# Fitting a helical minibinder to a Rickettsiales PIN domain protein

This site on a PIN domain-containing protein from Rickettsiales mixes hydrophobic side chains with acidic and basic ones. A binder has to cover the nonpolar surface without stripping water from polar groups that then find no partner. Every structure and outcome here comes from computational prediction, and real binding may differ.

Target sequence: MMEDNKNIILDASALIALLGDEKGCEVVEDLLPYAIMSSVNIAEVARFLVSASAMEIDKIQEVIDHLVPSTVPFDNKYAYITANMLSQTKALGLSLGDRACLALAIITGYPVYTADKIWEKLEIENLKVHLIR

Starting minibinder, 71 residues: MSKYSPEEKAEIIAALEKAAKKREKQGDPLGRQANITLNIVRILEKRGGSDEILDARFDEELELLDKLDNQ

The binder initially meets the target through helices 2 and 3. Each round is compared with the parent sequence, the best design up to that point. Residues belong to the binder unless identified as the target's.

## Helix 3 and the end of helix 2

Round 1 makes K46R/I53L. Lys46 in helix 2 forms a salt bridge with target Glu29, and Ile53 in helix 3 rests against target His66. The modelled interface improves, and both replacements are kept. Arg46 preserves the bridge, while Leu53 reaches target Glu62 as well as His66, perhaps because its branching fits better. Arg47 moves its backbone hydrogen bond from target Leu67 to His66, while Arg42 loses target Glu29 and Ile43 loses target Leu67.

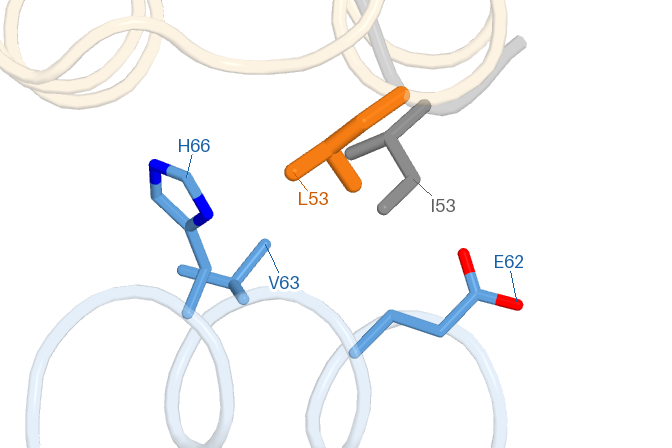
I53L beside target Glu62, Val63 and His66, with the old side chain gray, the new one orange and target residues blue. Dashes in these pictures mark polar contacts in a single prediction; only those that persist from model to model count as bonds in the text.

Round 2 tests R57K, where Arg57 in helix 3 lies against target Met55. The variant is predicted to bind more weakly and is dropped. Lys57 still touches that methionine, but Leu53 loses target His66. Lysine's more concentrated charge may sit less comfortably near target Lys59.

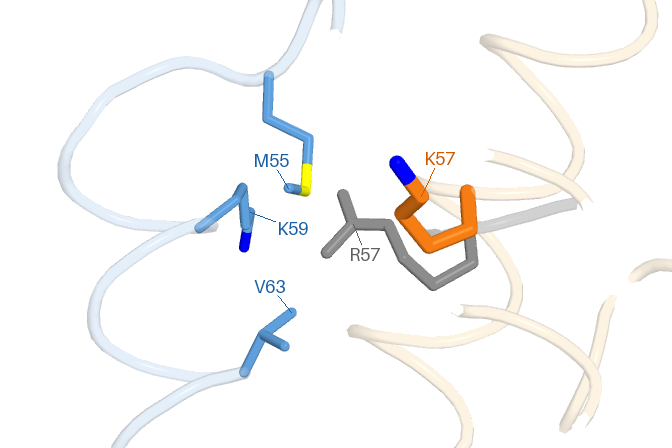
R57K with target Met55, Lys59 and Val63.

## The early turns of helix 2

Round 3 combines I36P/R57K, changing Ile36, which contacts target Phe48 and Ala52, and the arginine on target Met55. The pair is predicted to be severely damaging and is discarded. No reliable binding arrangement emerges. Proline probably disrupts helix 2, although R57K carries its own penalty.

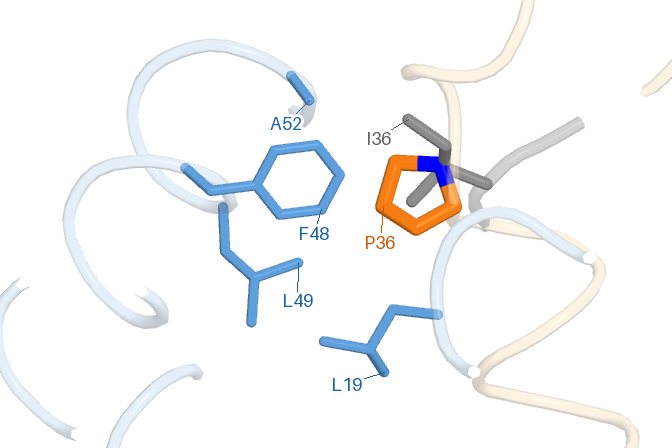
I36P with target Leu19, Phe48, Leu49 and Ala52.

In round 4, I36E/R46K alters the same isoleucine and the arginine paired with target Glu29. The modelled interface deteriorates sharply, so the parent sequence stands. The binder cannot be placed with confidence. Since lysine has already supported that salt bridge, the likelier cause is a carboxylate forced against nonpolar surface.

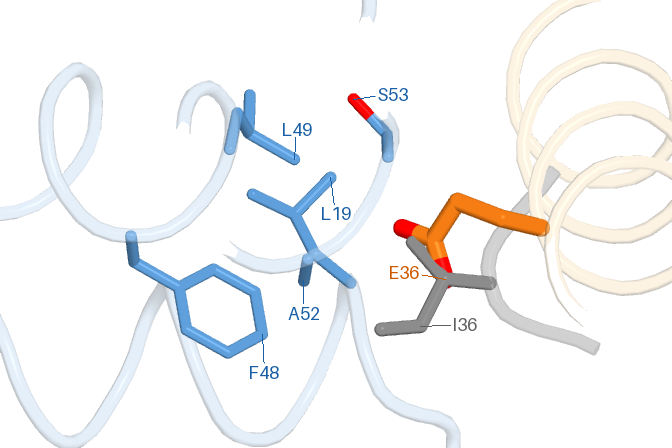
I36E with target Leu19, Phe48, Leu49, Ala52 and Ser53.

## Around target Ala54 and His66

Round 5 introduces Q33P/G49M/E60D. Gln33 touches target Ser53, loop residue Gly49 grazes target His66, and Glu60 in helix 3 hydrogen-bonds to the backbone of target Ala54. The set is predicted to be deleterious and is not retained. Pro33 adds target Ala52, Met49 remains peripheral, and Asp60 forms a salt bridge with target Lys59. However, Arg57 now lies near that like charge, Arg47 loses its bond to target His66, and Leu53 leaves target Glu62. These costs may outweigh the new bridge.

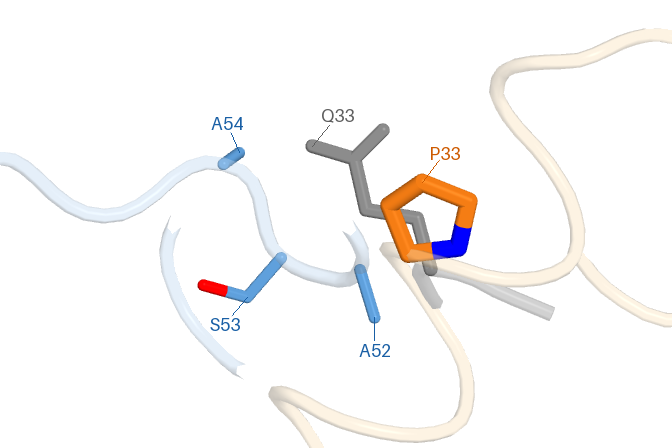
Q33P with target Ala52, Ser53 and Ala54.

Round 6, L44A/E60M, replaces the helix 2 leucine on target His66 and the glutamate bonded to target Ala54. Predicted binding is far weaker, and neither replacement is kept. The model finds no dependable placement. Alanine may leave a gap while methionine gives up a polar contact, but the two effects cannot be separated.

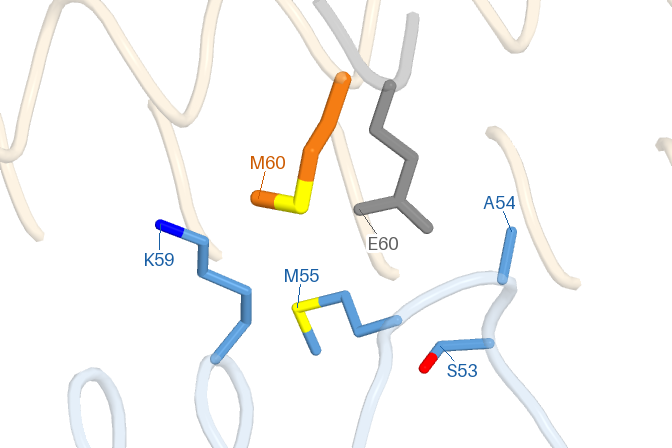
E60M with target Ser53, Ala54, Met55 and Lys59.

Round 7 applies N39F/L44M/R47L along helix 2. Asn39 hydrogen-bonds to the backbone of target Leu18 and Leu19 and touches target Asp21, while Leu44 and Arg47 engage target His66. The combination is predicted to be highly deleterious and is rejected. With no credible complex to inspect, one plausible explanation is that phenylalanine adds bulk and cannot supply asparagine's hydrogen bonds.

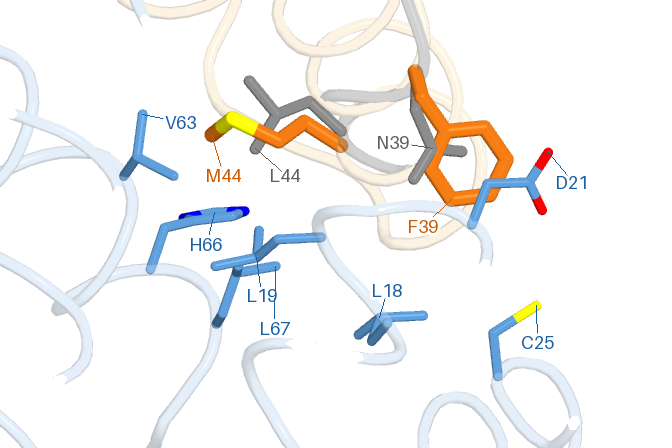
N39F and L44M with target Leu18, Leu19, Asp21, Val63, His66 and Leu67.

## Helix 1, behind the interface

Round 8 makes R23K at a helix 1 position with no steady target contact. It is predicted to be advantageous and joins the parent sequence. Lys23 also stays clear of the target, though Ile43 regains target Leu67. The contacts do not explain how this distant replacement acts.

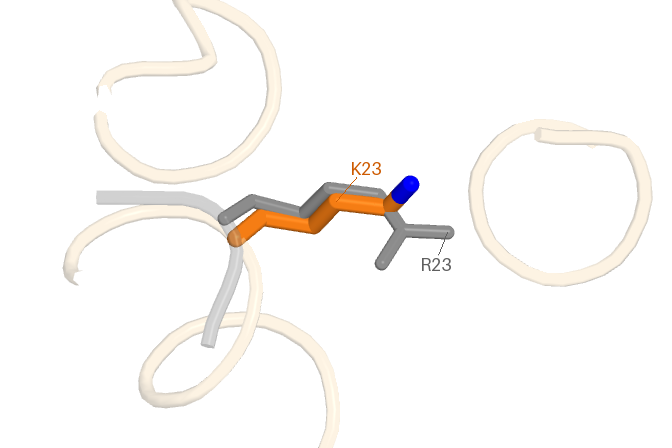
R23K, with no target residue near enough to draw.

## The middle of helix 2

Round 9 tries I36V/I40L, where Ile36 meets target Ala52 and Ile40 meets target Val63. The modelled interface deteriorates, and both isoleucines stay. Val36 only brushes target Leu19, Leu49 and Ala52, while Leu40 shifts to target Met55. Arg32 loses its salt bridge with target Glu22, and Glu60 trades target Met55 for Ala54. Valine may be too small here, though it is not tested alone.

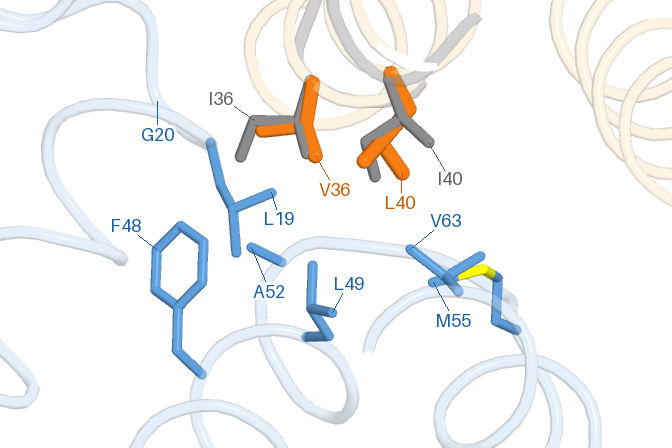
I36V/I40L with target Leu19, Phe48, Leu49, Ala52, Met55 and Val63.

Round 10 brings M1G/N35H/N39T. Of the old residues, only Asn39 has steady contacts, with target Leu18, Leu19 and Asp21. The result is predicted to be neutral, leaving the parent sequence unchanged. Thr39 touches target Leu19 and Asp21 without the backbone bonds, His35 hydrogen-bonds to target Asp21, and Ile36 recovers target Phe48. The gains plausibly offset the loss.

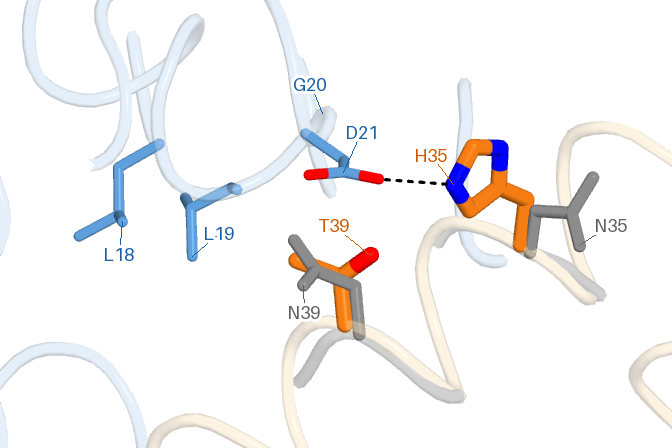
N39T and N35H with target Leu18, Leu19, Gly20 and Asp21.

## Around target Met55 and Lys59

Round 11 makes E11A/R32E/E60I. Glu11 in helix 1 has no steady contact, Arg32 bonds to target Glu22 and the backbone of target Gly20, and Glu60 rests on target Met55. This design is predicted to bind more tightly and becomes the parent sequence. Glu32 merely skims target Ala52, but Ile60 lies against target Met55 and Lys59, and Gln33 and Ile36 gain contacts along target Ser51 to Ser53. Better nonpolar packing may outweigh both Arg32's lost bonds and the contacts that Ile43, Leu44 and Arg47 give up at target His66 and Leu67.

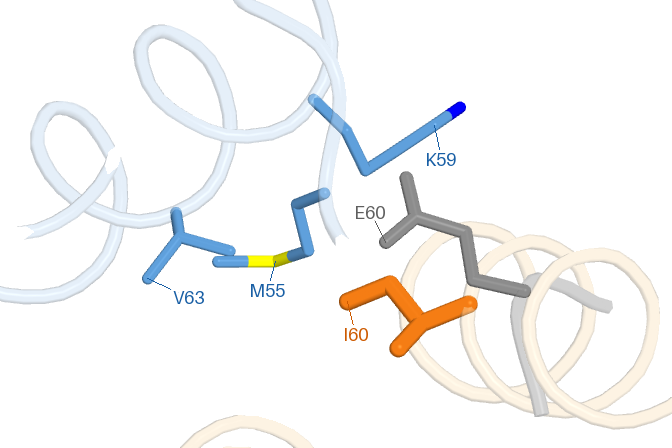
E60I with target Met55, Lys59 and Val63, the old binder overlaid on the new pose.

In round 12, I12K/A56S/R57I changes Ala56, which touches target Glu62, and two residues currently without steady contacts. The modelled interface improves, and all three are carried forward. Ser56 hydrogen-bonds to target Lys59, Ile57 covers target Met55 and Lys59, and Lys12 remains unengaged. Leu44 and Arg47 recover target His66, although Gln33 and Asn39 shed some contacts. Removing a positive charge near the target's lysine while adding hydrophobic surface probably helps.

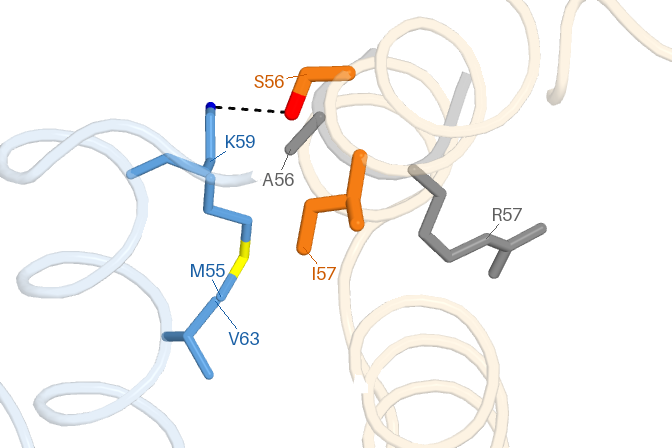
R57I and A56S with target Met55, Lys59 and Val63, the old binder overlaid on the new pose.

Round 13 tests I40T/G49A. Ile40 sits against target Leu19 and Val63, and Gly49 hardly reaches target His66. The pair is predicted to be beneficial and is adopted. Thr40 contacts target Met55 and Val63, and Ala49 settles on target His66. Ile43, Leu44 and Ile60 gain target Leu67, Val63 and Lys59, respectively. The smaller, still β-branched threonine may let the helix seat more closely, or alanine's methyl group may supply the benefit.

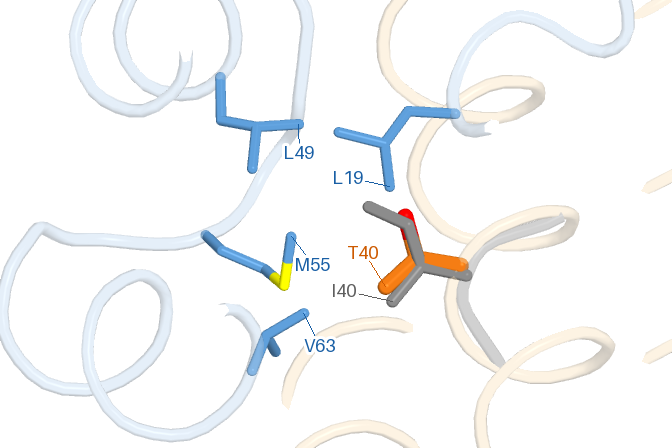
I40T with target Leu19, Leu49, Met55 and Val63.

## Backbone hydrogen bonds along helix 2

Round 14 introduces N39D/R47Y/I60Q. Asn39 bonds to the backbone of target Leu18 and Leu19, Arg47 engages target Pro33 and His66, and Ile60 covers target Ala54, Met55 and Lys59. The set is predicted to be strongly damaging and is abandoned. No trustworthy complex remains. Aspartate cannot donate hydrogen bonds to backbone carbonyls as asparagine can, which may compound lost packing at the other positions.

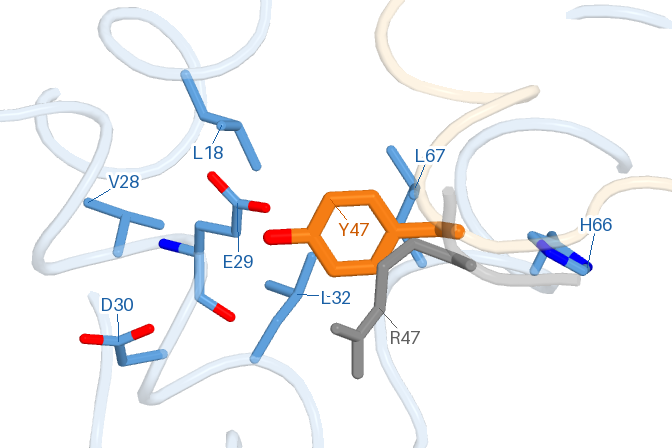
R47Y with target Leu18, Glu29, Leu32, His66 and Leu67.

Round 15, T37D/A49E, replaces the threonine bonded to the backbone of target Ala54 and the alanine on target His66. The variant is predicted to bind more weakly and is set aside. Asp37 keeps the backbone bond and Glu49 adds a hydrogen bond to target His66, but Thr40, Ile43 and Leu44 lose target Met55, Leu67 and His66, respectively. Accommodating the carboxylates appears to loosen the central packing.

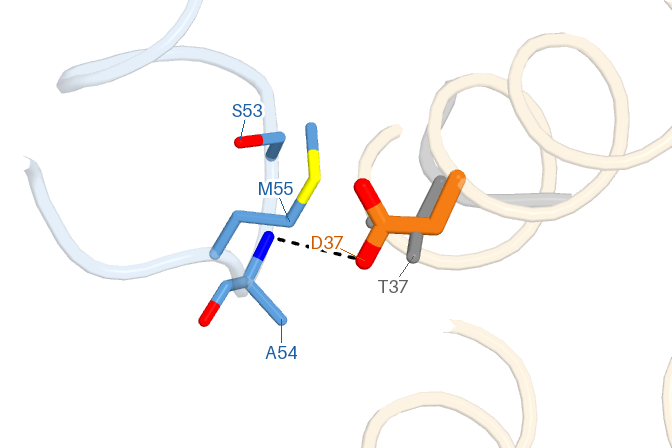
T37D with target Ser53, Ala54 and Met55.

Round 16 applies I36L/R47N/L64F. Ile36 contacts target Phe48, Ala52 and Ser53, Arg47 meets target Pro33 and His66, and Leu64 in helix 3 grazes target Ala54. The modelled interface deteriorates, and the parent sequence is retained. Asn47 hydrogen-bonds to target Glu29 and His66, and Phe64 rests on target Ala54. Yet Leu36 keeps only target Phe48, while Thr40 and Ile60 both leave target Met55. The added hydrogen bonds seem not to repay the lost packing.

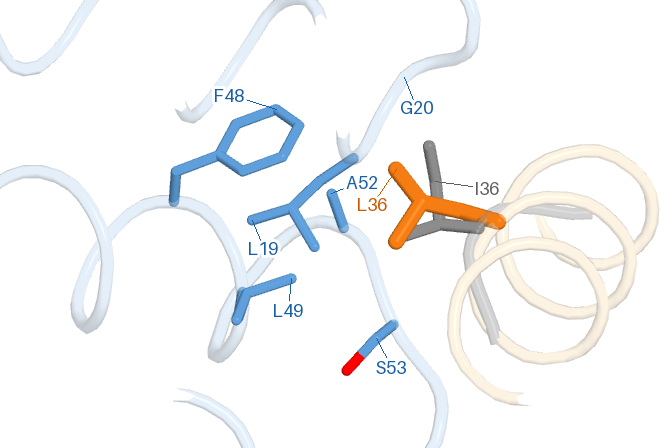
I36L with target Leu19, Phe48, Leu49, Ala52 and Ser53.

## The interface as a whole

The best design comes from round 13 and carries E11A/I12K/R23K/R32E/I40T/K46R/G49A/I53L/A56S/R57I/E60I. Its modelled interface is confident and greatly improved over the start.

Final sequence: MSKYSPEEKAAKIAALEKAAKKKEKQGDPLGEQANITLNTVRILERRGASDELLDSIFDIELELLDKLDNQ

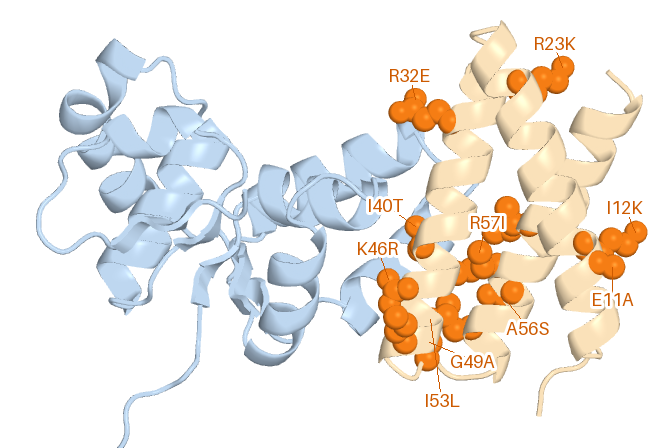
The final complex, with the target pale blue, the binder pale orange and side chains that differ from the start as orange spheres.

The predictions favor a largely nonpolar stripe on helix 2, with Ile36 against target Phe48 and Ala52, Ile43 against target Leu18, Leu19 and Leu67, and Leu44 against target Val63, His66 and Leu67. Compact Thr40 and loop residue Ala49 fit alongside. Around this stripe, Thr37, Asn39 and Arg47 make backbone hydrogen bonds, and a positive residue at position 46 pairs with target Glu29. On helix 3, the predictions prefer uncharged side chains: Ile57 and Ile60 over target Met55 and Lys59, Ser56 bonded to that lysine, and Leu53 against target Glu62.

They disfavor lysine at position 57 and designs that put proline in helix 2, replace Ile36, shorten Leu44, or place acids at positions 37, 39 or 49. Most of these lessons come from combined replacements, so individual blame is uncertain. Overall, the predictions favor preserving the central packing over adding polar contacts at its expense.